Scientist: The target is a DUF4398 domain-containing protein from Pseudomonas: MKTRTGKSSFTPLHGLKMAALAIGGSLMLAGCAGNPPTEQFAVTESAVNSAVSAGGTEFAAVEMKAAQDKLKQAEIAMHDKKYDQAKVLAEQAEWDARVAERKAQAMKAEQSVKDSQKGVQELRQESQRTVQ

The starting minibinder is: HHSRRRRRRRQIIILIIILIKMFAILIKLMNILAELEQLPEERRGRGGEEARRVEEEIKEVKKMIKRTLKEMLAPILIIIHD

Computed backbone of the complex, before any changes:
């Protein structure tokens, strides 16, 4: 009587559970390792565009070139289906683009200070001429 | 006479406007510095070249902040003394 119910009752349900785990496992693996890093490329392209809009091509040309070269390398790695490498390169390009954006913003801000300094110097020269 | 006094009042008003503009730029530079300083904490295990580039920009922005503070002294001194 010990063998009367265990095997035949579990076999059909066990097969269904095994099928469900296989489907679930495949989805997790496809989501982790086998997918192109399209979200990171979208983030990187947005960061490069923001850096260009901030004046990065003019005020941070070295950093912009570094970002654009890294993105090109990431695109080559993507074409070669080296997705881990493509993601790392795209992340590095995003980093360089964010630095370029901040540099361009800072360079523009410092140029505005220089313009204000000229205004102060002109007022100082006017005051000295008049007071003498 | 009235023209000398009116000219000095106009100069002081213009200098105050310039100081307000320089202060706004200082705040913008401080925000840029804070954003740059957050980047190394998020990527601390990464390669040295990216971290060094961020540190160079942090250093440059700190220099810009110091220069802006020094440039604000000139209009302040003109307002107080002349």
């Amino acid at each position: 009587m010990k063998t009367r119910t265990g095997k035949s009752s579990f076999t059909p349900l066990h097969g269904l559970k095994m099928a469900a785990l296989a489907i679930g496992g495949s989805l997790m693996l496809a989501g982790c390792a086998g997918n192109p890093p399209t979200e990171q490329f979208a983030v990187t392209e947005s960061a490069v565009n923001s850096a260009v809009s901030a004046g990065g091509t003019e005020f941070a040309a070295v950093e912009m070139k570094a970002a654009q070269d890294k993105l090109k390398q990431a695109e080559i790695a993507m074409h070669d289906k080296k997705y881990d490498q493509a993601k790392v390169l795209a992340e590095q390009a995003e980093w360089d683009a964010r630095v370029a954006e901040r540099k361009a913003q800072a360079m523009k801000a410092e140029q505005s200070v220089k313009d204000s300094q000229k205004g102060v110097q002109e007022l100082r020269q006017e005051s000295q001429r008049t007071v003498q | 006479h009235h023209s000398r006094r009116r000219r000095r009042r106009r100069q002081i008003i213009i200098l105050i406007i310039i100081l307000i503009k320089m202060f706004a730029i200082l705040i913008k530079l401080m925000n840029i510095l804070a954003e740059l300083e957050q980047l190394p904490e998020e990527r601390r295990g990464r390669g040295g070249e990216e971290a060094r580039r961020v540190e160079e920009e942090i250093k440059e922005v700190k220099k810009m902040i110091k220069r802006t503070l020094k440039e604000m002294l000139a209009p302040i001194l003109i307002i107080i003394h002349d």

Colleague: Every structure and binding outcome here comes from computation, not measurement.

Scientist: What happens if the binder changes isoleucine 32 to valine and arginine 53 to tyrosine?

Colleague: That is predicted to weaken binding. Ile32, in the binder's first helix, rests against the target's Arg102, Gln105 and Ala106, while the shorter valine reaches only Arg102. In the second helix, uncharged Tyr53 gives up a salt bridge to the target's Asp96. The starting design remains the template.

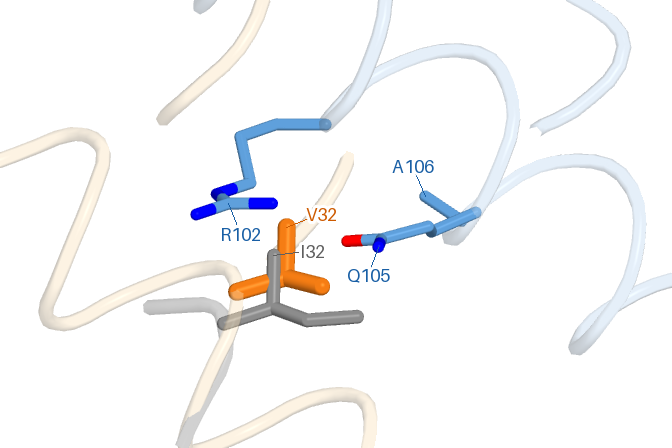
Isoleucine 32 to valine beside Arg102, Gln105 and Ala106, with the old side chain gray, the new one orange and target residues blue. Here and below, any dashes link polar atoms that lie close in one sampled model; the text counts only contacts that most of the models share.

Scientist: What about isoleucine 18 to leucine with valine 61 to glutamate?

Colleague: Predicted binding weakens sharply, and the binder cannot be placed reliably. In the template, Ile18 lies against the target's Ser116 and Val120, and Val61 grazes its Ala106. A charge near that small nonpolar residue may be costly, though leucine's different branching could also matter.

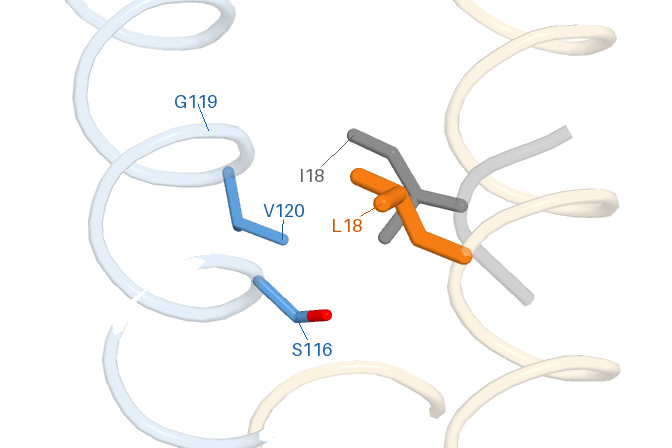
Isoleucine 18 to leucine near the target's Ser116, Gly119 and Val120.

Scientist: And isoleucine 32 to lysine, glutamate 57 to methionine and arginine 67 to glutamine?

Colleague: Together they are predicted to weaken binding greatly, leaving no dependable pose. The charges that paired position 57 with the target's Lys103 and position 67 with its Glu110 are gone, and Lys32 would put a positive charge beside its Arg102.

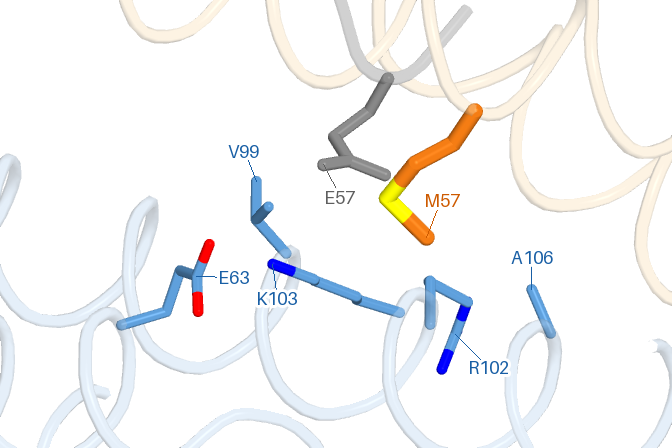
Glutamate 57 to methionine near the target's Glu63, Val99 and Lys103.

Scientist: Suppose we take isoleucine 25 to phenylalanine, arginine 67 to glutamine and alanine 74 to leucine.

Colleague: Expect much weaker binding, with the pose uncertain. Ile25 fits against the target's Ala109, Ser112 and Val113, where a ring may be too bulky. Gln67 cannot form a salt bridge, and leucine enlarges a side chain that only brushed the target's Val120.

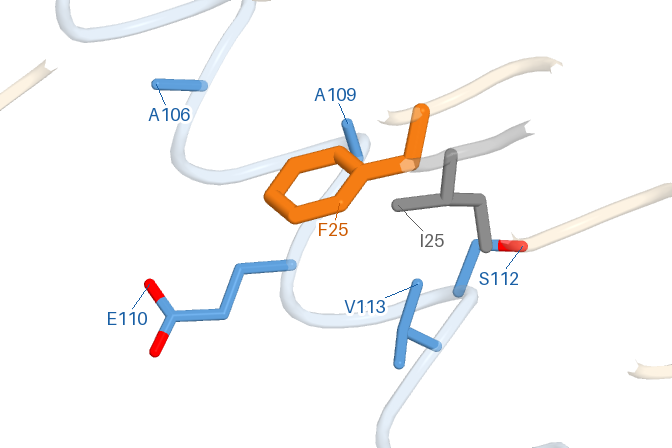
Isoleucine 25 to phenylalanine among the target's Ala109, Ser112 and Val113.

Scientist: How about glutamate 50 to tyrosine, arginine 53 to glutamine and alanine 74 to glycine?

Colleague: Predicted binding stays about level, so the template stands. Glu50 lay against the target's Gln92 and Trp95, whereas tyrosine skims Trp95 and Asp96. Gln53 loses the Asp96 salt bridge, and Gly74 makes only slight contact. That bridge appears dispensable, at least in this combination.

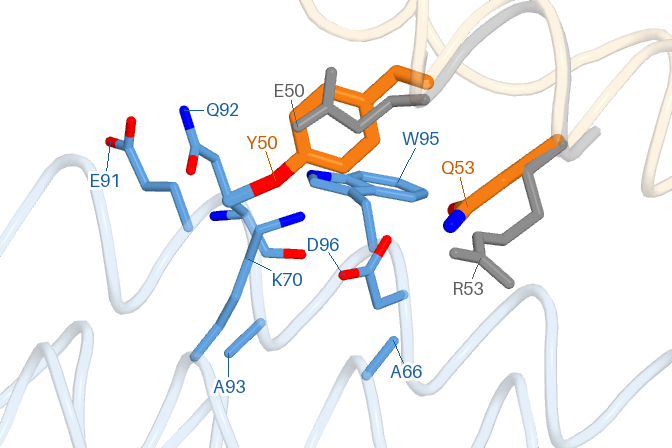
Glutamate 50 to tyrosine and arginine 53 to glutamine near the target's Gln92, Trp95 and Asp96.

Scientist: What do leucine 29 to histidine, isoleucine 32 to valine and glutamate 35 to arginine do?

Colleague: They are predicted to weaken binding severely, and no trustworthy pose emerges. Leu29 covered the target's Ala106 and Ala109, a nonpolar patch that polar histidine probably suits less well. Val32 is shorter, and Arg35 would face the target's Arg102 with a like charge where glutamate formed a salt bridge.

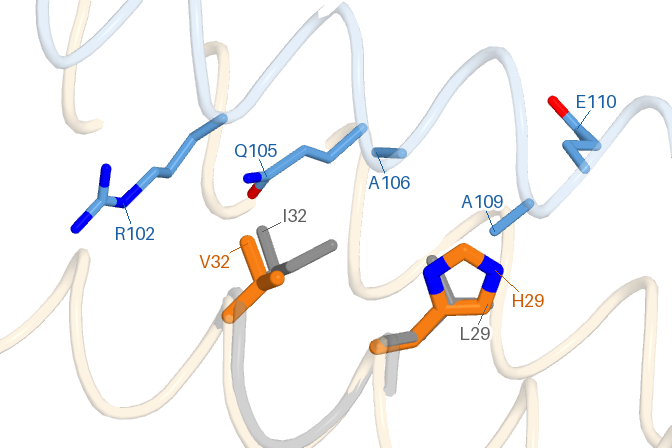
Leucine 29 to histidine and isoleucine 32 to valine, overlaid on the template's pose near the target's Arg102, Ala106 and Ala109.

Scientist: And glutamate 35 to proline, arginine 46 to threonine and glutamate 57 to leucine?

Colleague: Binding is predicted to weaken. Pro35 loses the target's Arg102 and may distort the first helix. In the binder's loop, Thr46 drops a faint contact with the target's Glu91 and Gln92. Leu57 still meets the target's Val99 and Lys103, but without the salt bridge.

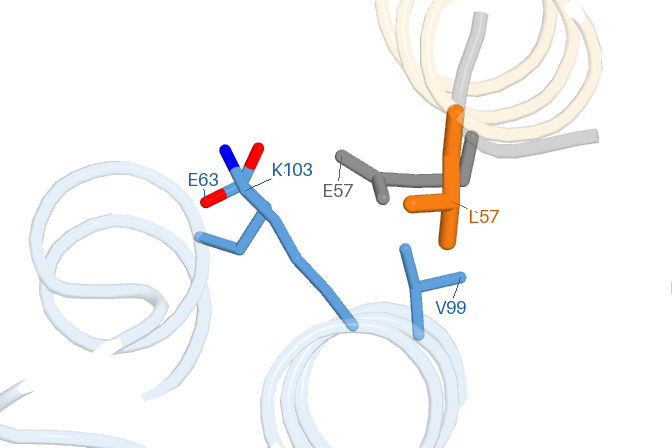
Glutamate 57 to leucine beside the target's Glu63, Val99 and Lys103.

Scientist: What comes of valine 54 to glycine with methionine 64 to arginine?

Colleague: A large weakening is predicted. With no side chain, Gly54 keeps little of valine's contact with the target's Trp95. Arg64 forms a salt bridge to the target's Glu110 but abandons methionine's packing against Ala106 and Met107, and the binder's Arg67 loses its own bridge to Glu110.

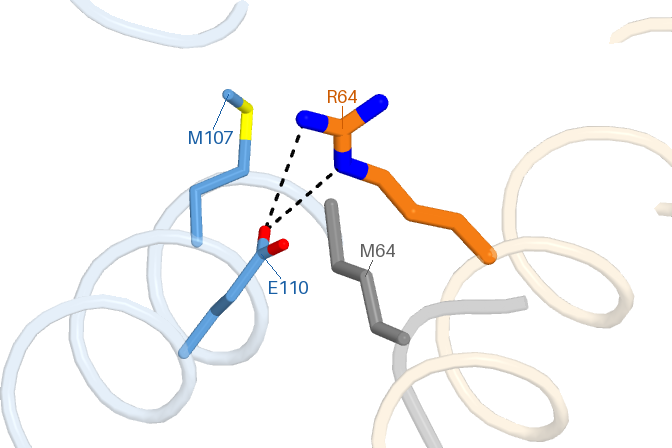
Methionine 64 to arginine near the target's Met107 and Glu110, with the old binder overlaid on the new pose.

Scientist: Consider leucine 15 to isoleucine, arginine 67 to glutamate and glutamate 71 to glutamine.

Colleague: These are predicted to weaken binding substantially. Ile15 keeps the target's Leu123 but loses Val120. Glu67 no longer pairs with the target's Glu110, which carries the same charge. Gln71 stays against the target's Val113 and Gln117, minus the hydrogen bond to Gln117.

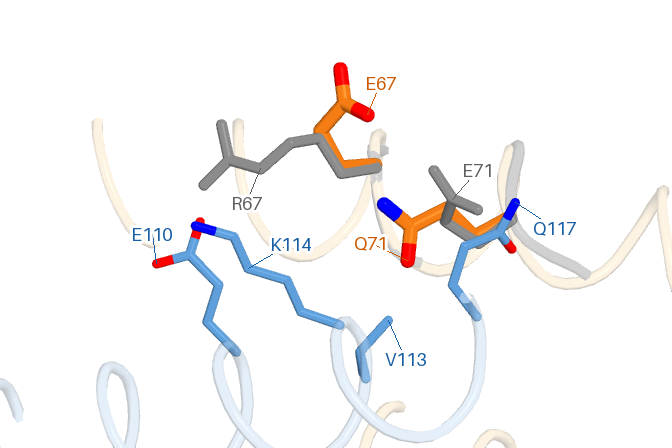
Arginine 67 to glutamate and glutamate 71 to glutamine near the target's Glu110, Val113 and Gln117.

Scientist: What about leucine 29 to phenylalanine and isoleucine 32 to methionine?

Colleague: Predicted binding falls steeply, with no reliable placement. Both replacements are hydrophobic, so the original shapes probably matter around the target's Ala106, which Leu29 and Ile32 both touch.

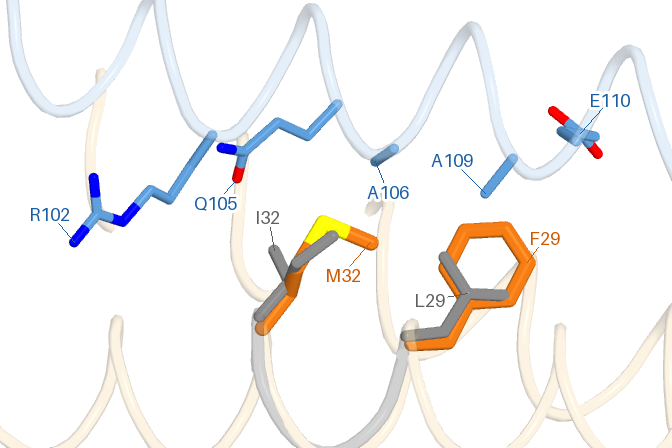
Leucine 29 to phenylalanine and isoleucine 32 to methionine, overlaid on the template's pose around the target's Ala106.

Scientist: And leucine 39 to methionine with methionine 64 to lysine?

Colleague: This pair is predicted to strengthen binding, and the design becomes the template. Met39 keeps the target's Trp95 and Arg98 and adds Val99. Lys64 preserves the packing against the target's Ala106, Met107 and Glu110 while gaining a salt bridge to Glu110. Lysine thus combines packing and charge as arginine did not, though either change could supply the gain.

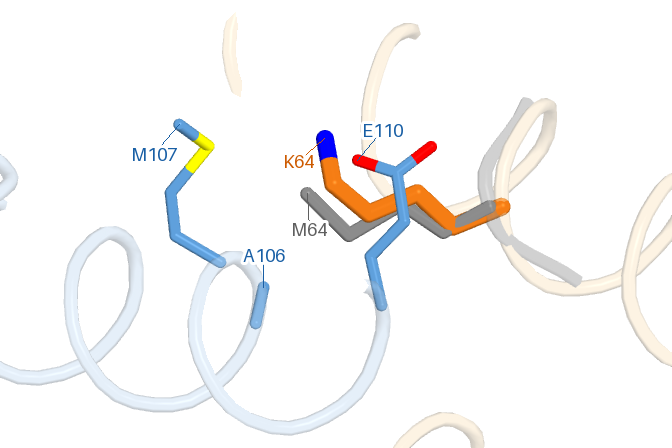
Methionine 64 to lysine beside the target's Ala106, Met107 and Glu110.

Scientist: From there, what about isoleucine 14 to glycine, glutamate 57 to threonine and glutamate 71 to arginine?

Colleague: Little change is predicted, and none is kept. Gly14 loses most contact with the target's Leu123, while Thr57 retains Lys103 and adds Val99. Arg71 trades the hydrogen bond to the target's Gln117 for a salt bridge to Glu110, but approaches positive Lys114. Gains and losses may cancel.

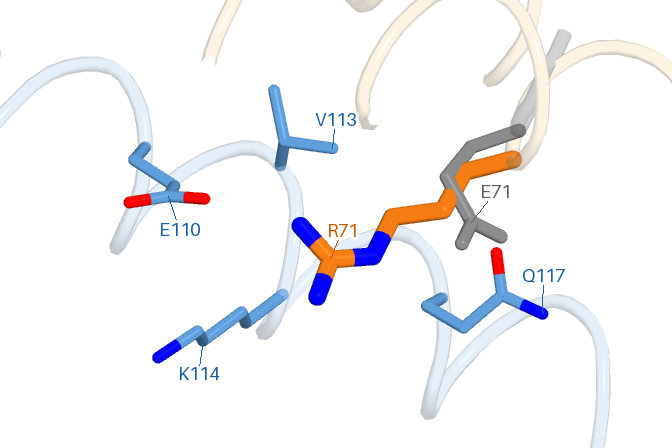
Glutamate 71 to arginine among the target's Glu110, Val113, Lys114 and Gln117.

Scientist: How do methionine 22 to alanine and isoleucine 78 to valine fare?

Colleague: They are expected to weaken binding markedly. Met22 reached the target's Ser116 and Gln117, but alanine makes no lasting contact. Val78 still meets the target's Arg124, so the gap at position 22 is the likelier cause.

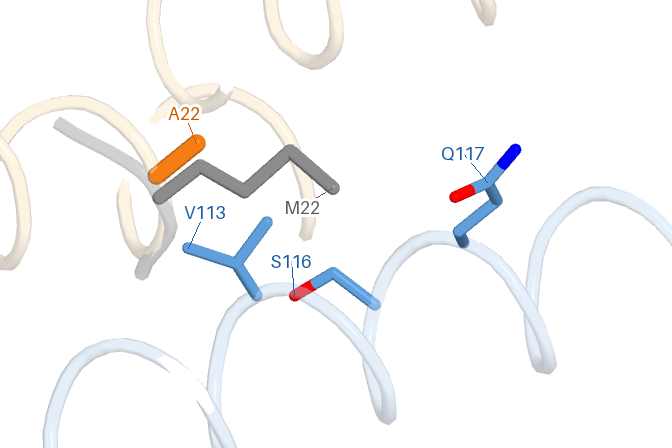
Methionine 22 to alanine near the target's Val113, Ser116 and Gln117.

Scientist: Take arginine 7 to leucine, lysine 64 to tryptophan and glutamate 71 to leucine.

Colleague: Binding is predicted to weaken considerably. Leu7 lets go of the target's Thr130. Trp64 keeps lysine's packing partners but cannot form its salt bridge, and Leu71 keeps its packing but loses the hydrogen bond to the target's Gln117. The lost charge at 64 may contribute.

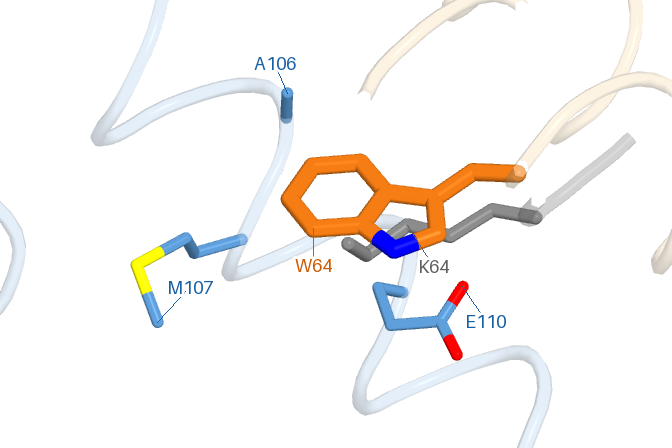
Lysine 64 to tryptophan beside the target's Ala106, Met107 and Glu110.

Scientist: What about methionine 22 to leucine, glutamate 71 to valine and alanine 74 to glutamate?

Colleague: The three are predicted to strengthen binding and all enter the template. Leu22 keeps the target's Ser116 and swaps Gln117 for nonpolar Val113. Val71 touches Val113 and Gln117 without the hydrogen bond. Glu74 lies against the target's Val120 and forms a salt bridge with Arg124, beyond alanine's reach. Hydrophobic cover and charge pairing could both help.

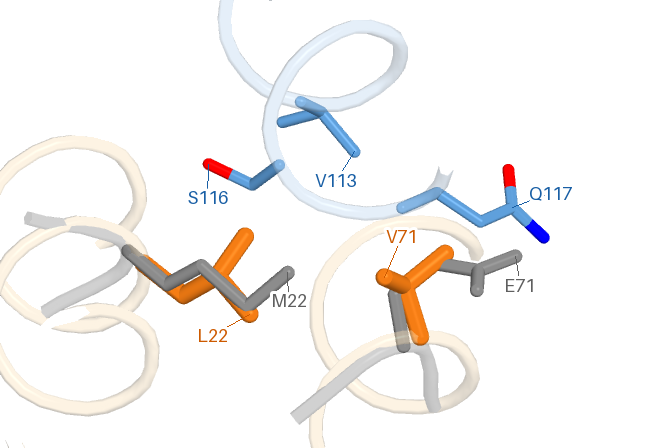
Methionine 22 to leucine and glutamate 71 to valine near the target's Val113, Ser116 and Gln117.

Scientist: And asparagine 31 to arginine, arginine 67 to phenylalanine and isoleucine 78 to valine?

Colleague: Much weaker binding is predicted, and the binder shifts. Position 31 has no stable target contact either way, and Val78 loses a slight one. Phe67 forfeits the salt bridge to the target's Glu110, plausibly the main cost.

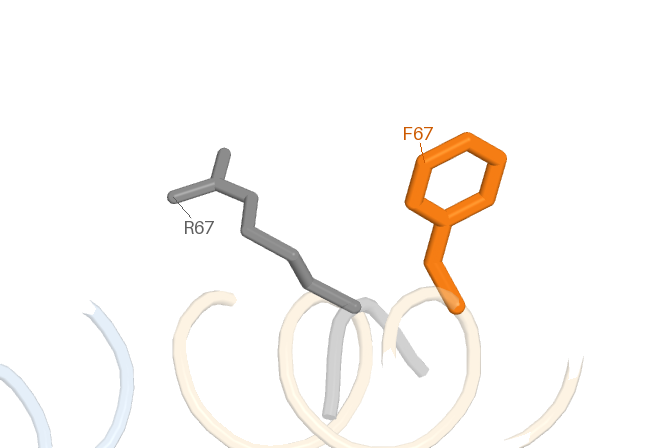
Arginine 67 to phenylalanine, with the old binder overlaid on the new pose and no target residue close enough to draw.

Scientist: What follows from glutamine 11 to isoleucine with proline 75 to alanine?

Colleague: Predicted binding holds roughly steady, so the template stays. Ile11 extends its contact from the target's Leu123 to Glu126 and Ser127, and Ala75 touches Val120 as proline did. Meanwhile the binder's Glu74 loses its packing and salt bridge, perhaps offsetting the gain.

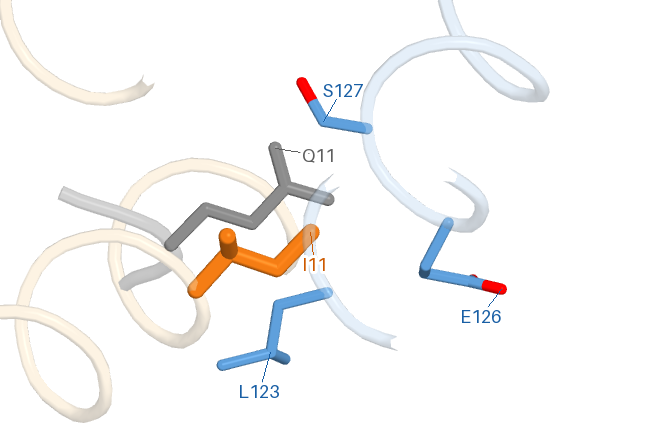
Glutamine 11 to isoleucine beside the target's Leu123, Glu126 and Ser127.

Scientist: How about leucine 15 to isoleucine, leucine 36 to tyrosine and glutamate 42 to tryptophan?

Colleague: That design is predicted to weaken binding heavily. Ile15 again loses the target's Val120, Tyr36 still meets Arg102, and Trp42 gives up a salt bridge to Arg98. The pose moves, and the binder's Ile25 slips off the target's Ser112 and Val113.

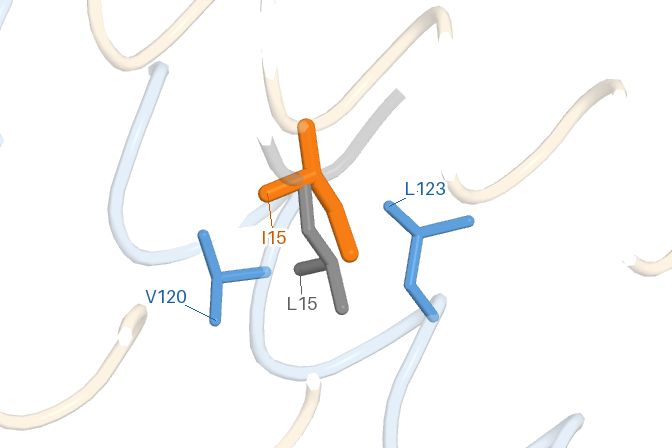
Leucine 15 to isoleucine near the target's Val120 and Leu123.

Scientist: And arginine 4 to histidine, leucine 77 to glutamate and isoleucine 78 to valine?

Colleague: No appreciable change in binding is predicted. His4 picks up the target's Thr130, and Glu77 and Val78 graze Arg124. The binder's Glu74 exchanges its Arg124 salt bridge for a hydrogen bond to the target's Gln117. These peripheral positions seem tolerant.

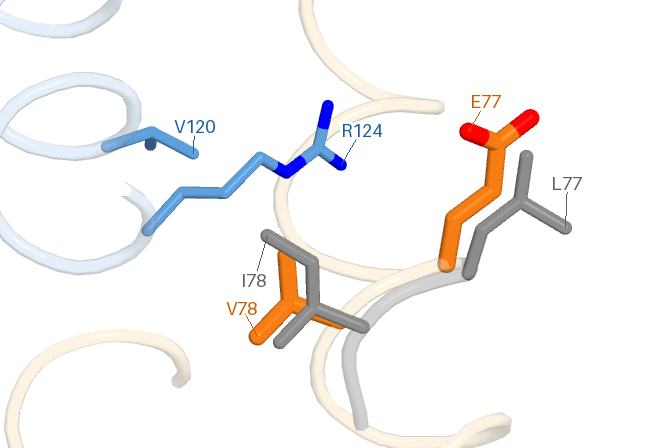
Leucine 77 to glutamate and isoleucine 78 to valine near the target's Val120 and Arg124.

Scientist: Which design is best overall?

Colleague: The template carrying Leu22, Met39, Lys64, Val71 and Glu74, predicted to bind far more strongly than the start, with a confidently modelled interface: HHSRRRRRRRQIIILIIILIKLFAILIKLMNILAELEQMPEERRGRGGEEARRVEEEIKEVKKKIKRTLKVMLEPILIIIHD

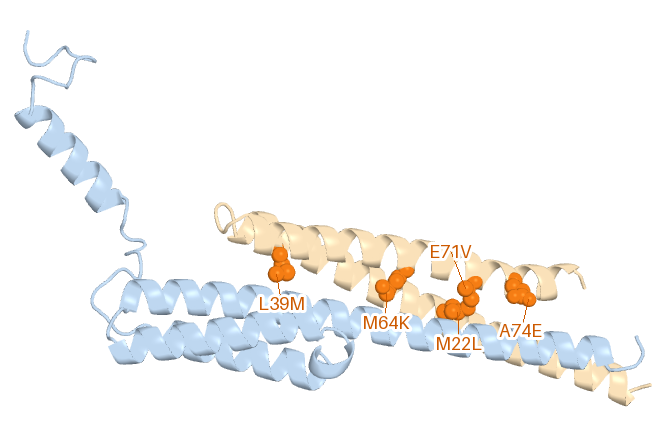
The final complex, with the target pale blue, the binder pale orange and the changed side chains as orange spheres.

Scientist: So what does this target want from a binder?

Colleague: The predictions favor a stripe of aliphatic side chains along the first helix: Leu15 and Ile18 against the target's Val120, Leu22 and Ile25 against Val113, and Leu29 and Ile32 around Ala106. The binder's Met39 and Val54 cover the target's Trp95, and Val71 adds contact with Val113.

They also favor complementary charges, particularly the binder's Lys64 and Arg67 at the target's Glu110. The binder's Glu35, Glu42 and Glu74 pair with the target's Arg102, Arg98 and Arg124, though that last bridge can be lost at little apparent cost.

Since the changes come in groups, individual effects remain inferences. Still, the predictions argue against rings at 25 or 29, replacing Leu15 or Ile32, very small residues at 22 or 54, and removing the positive charge at 67.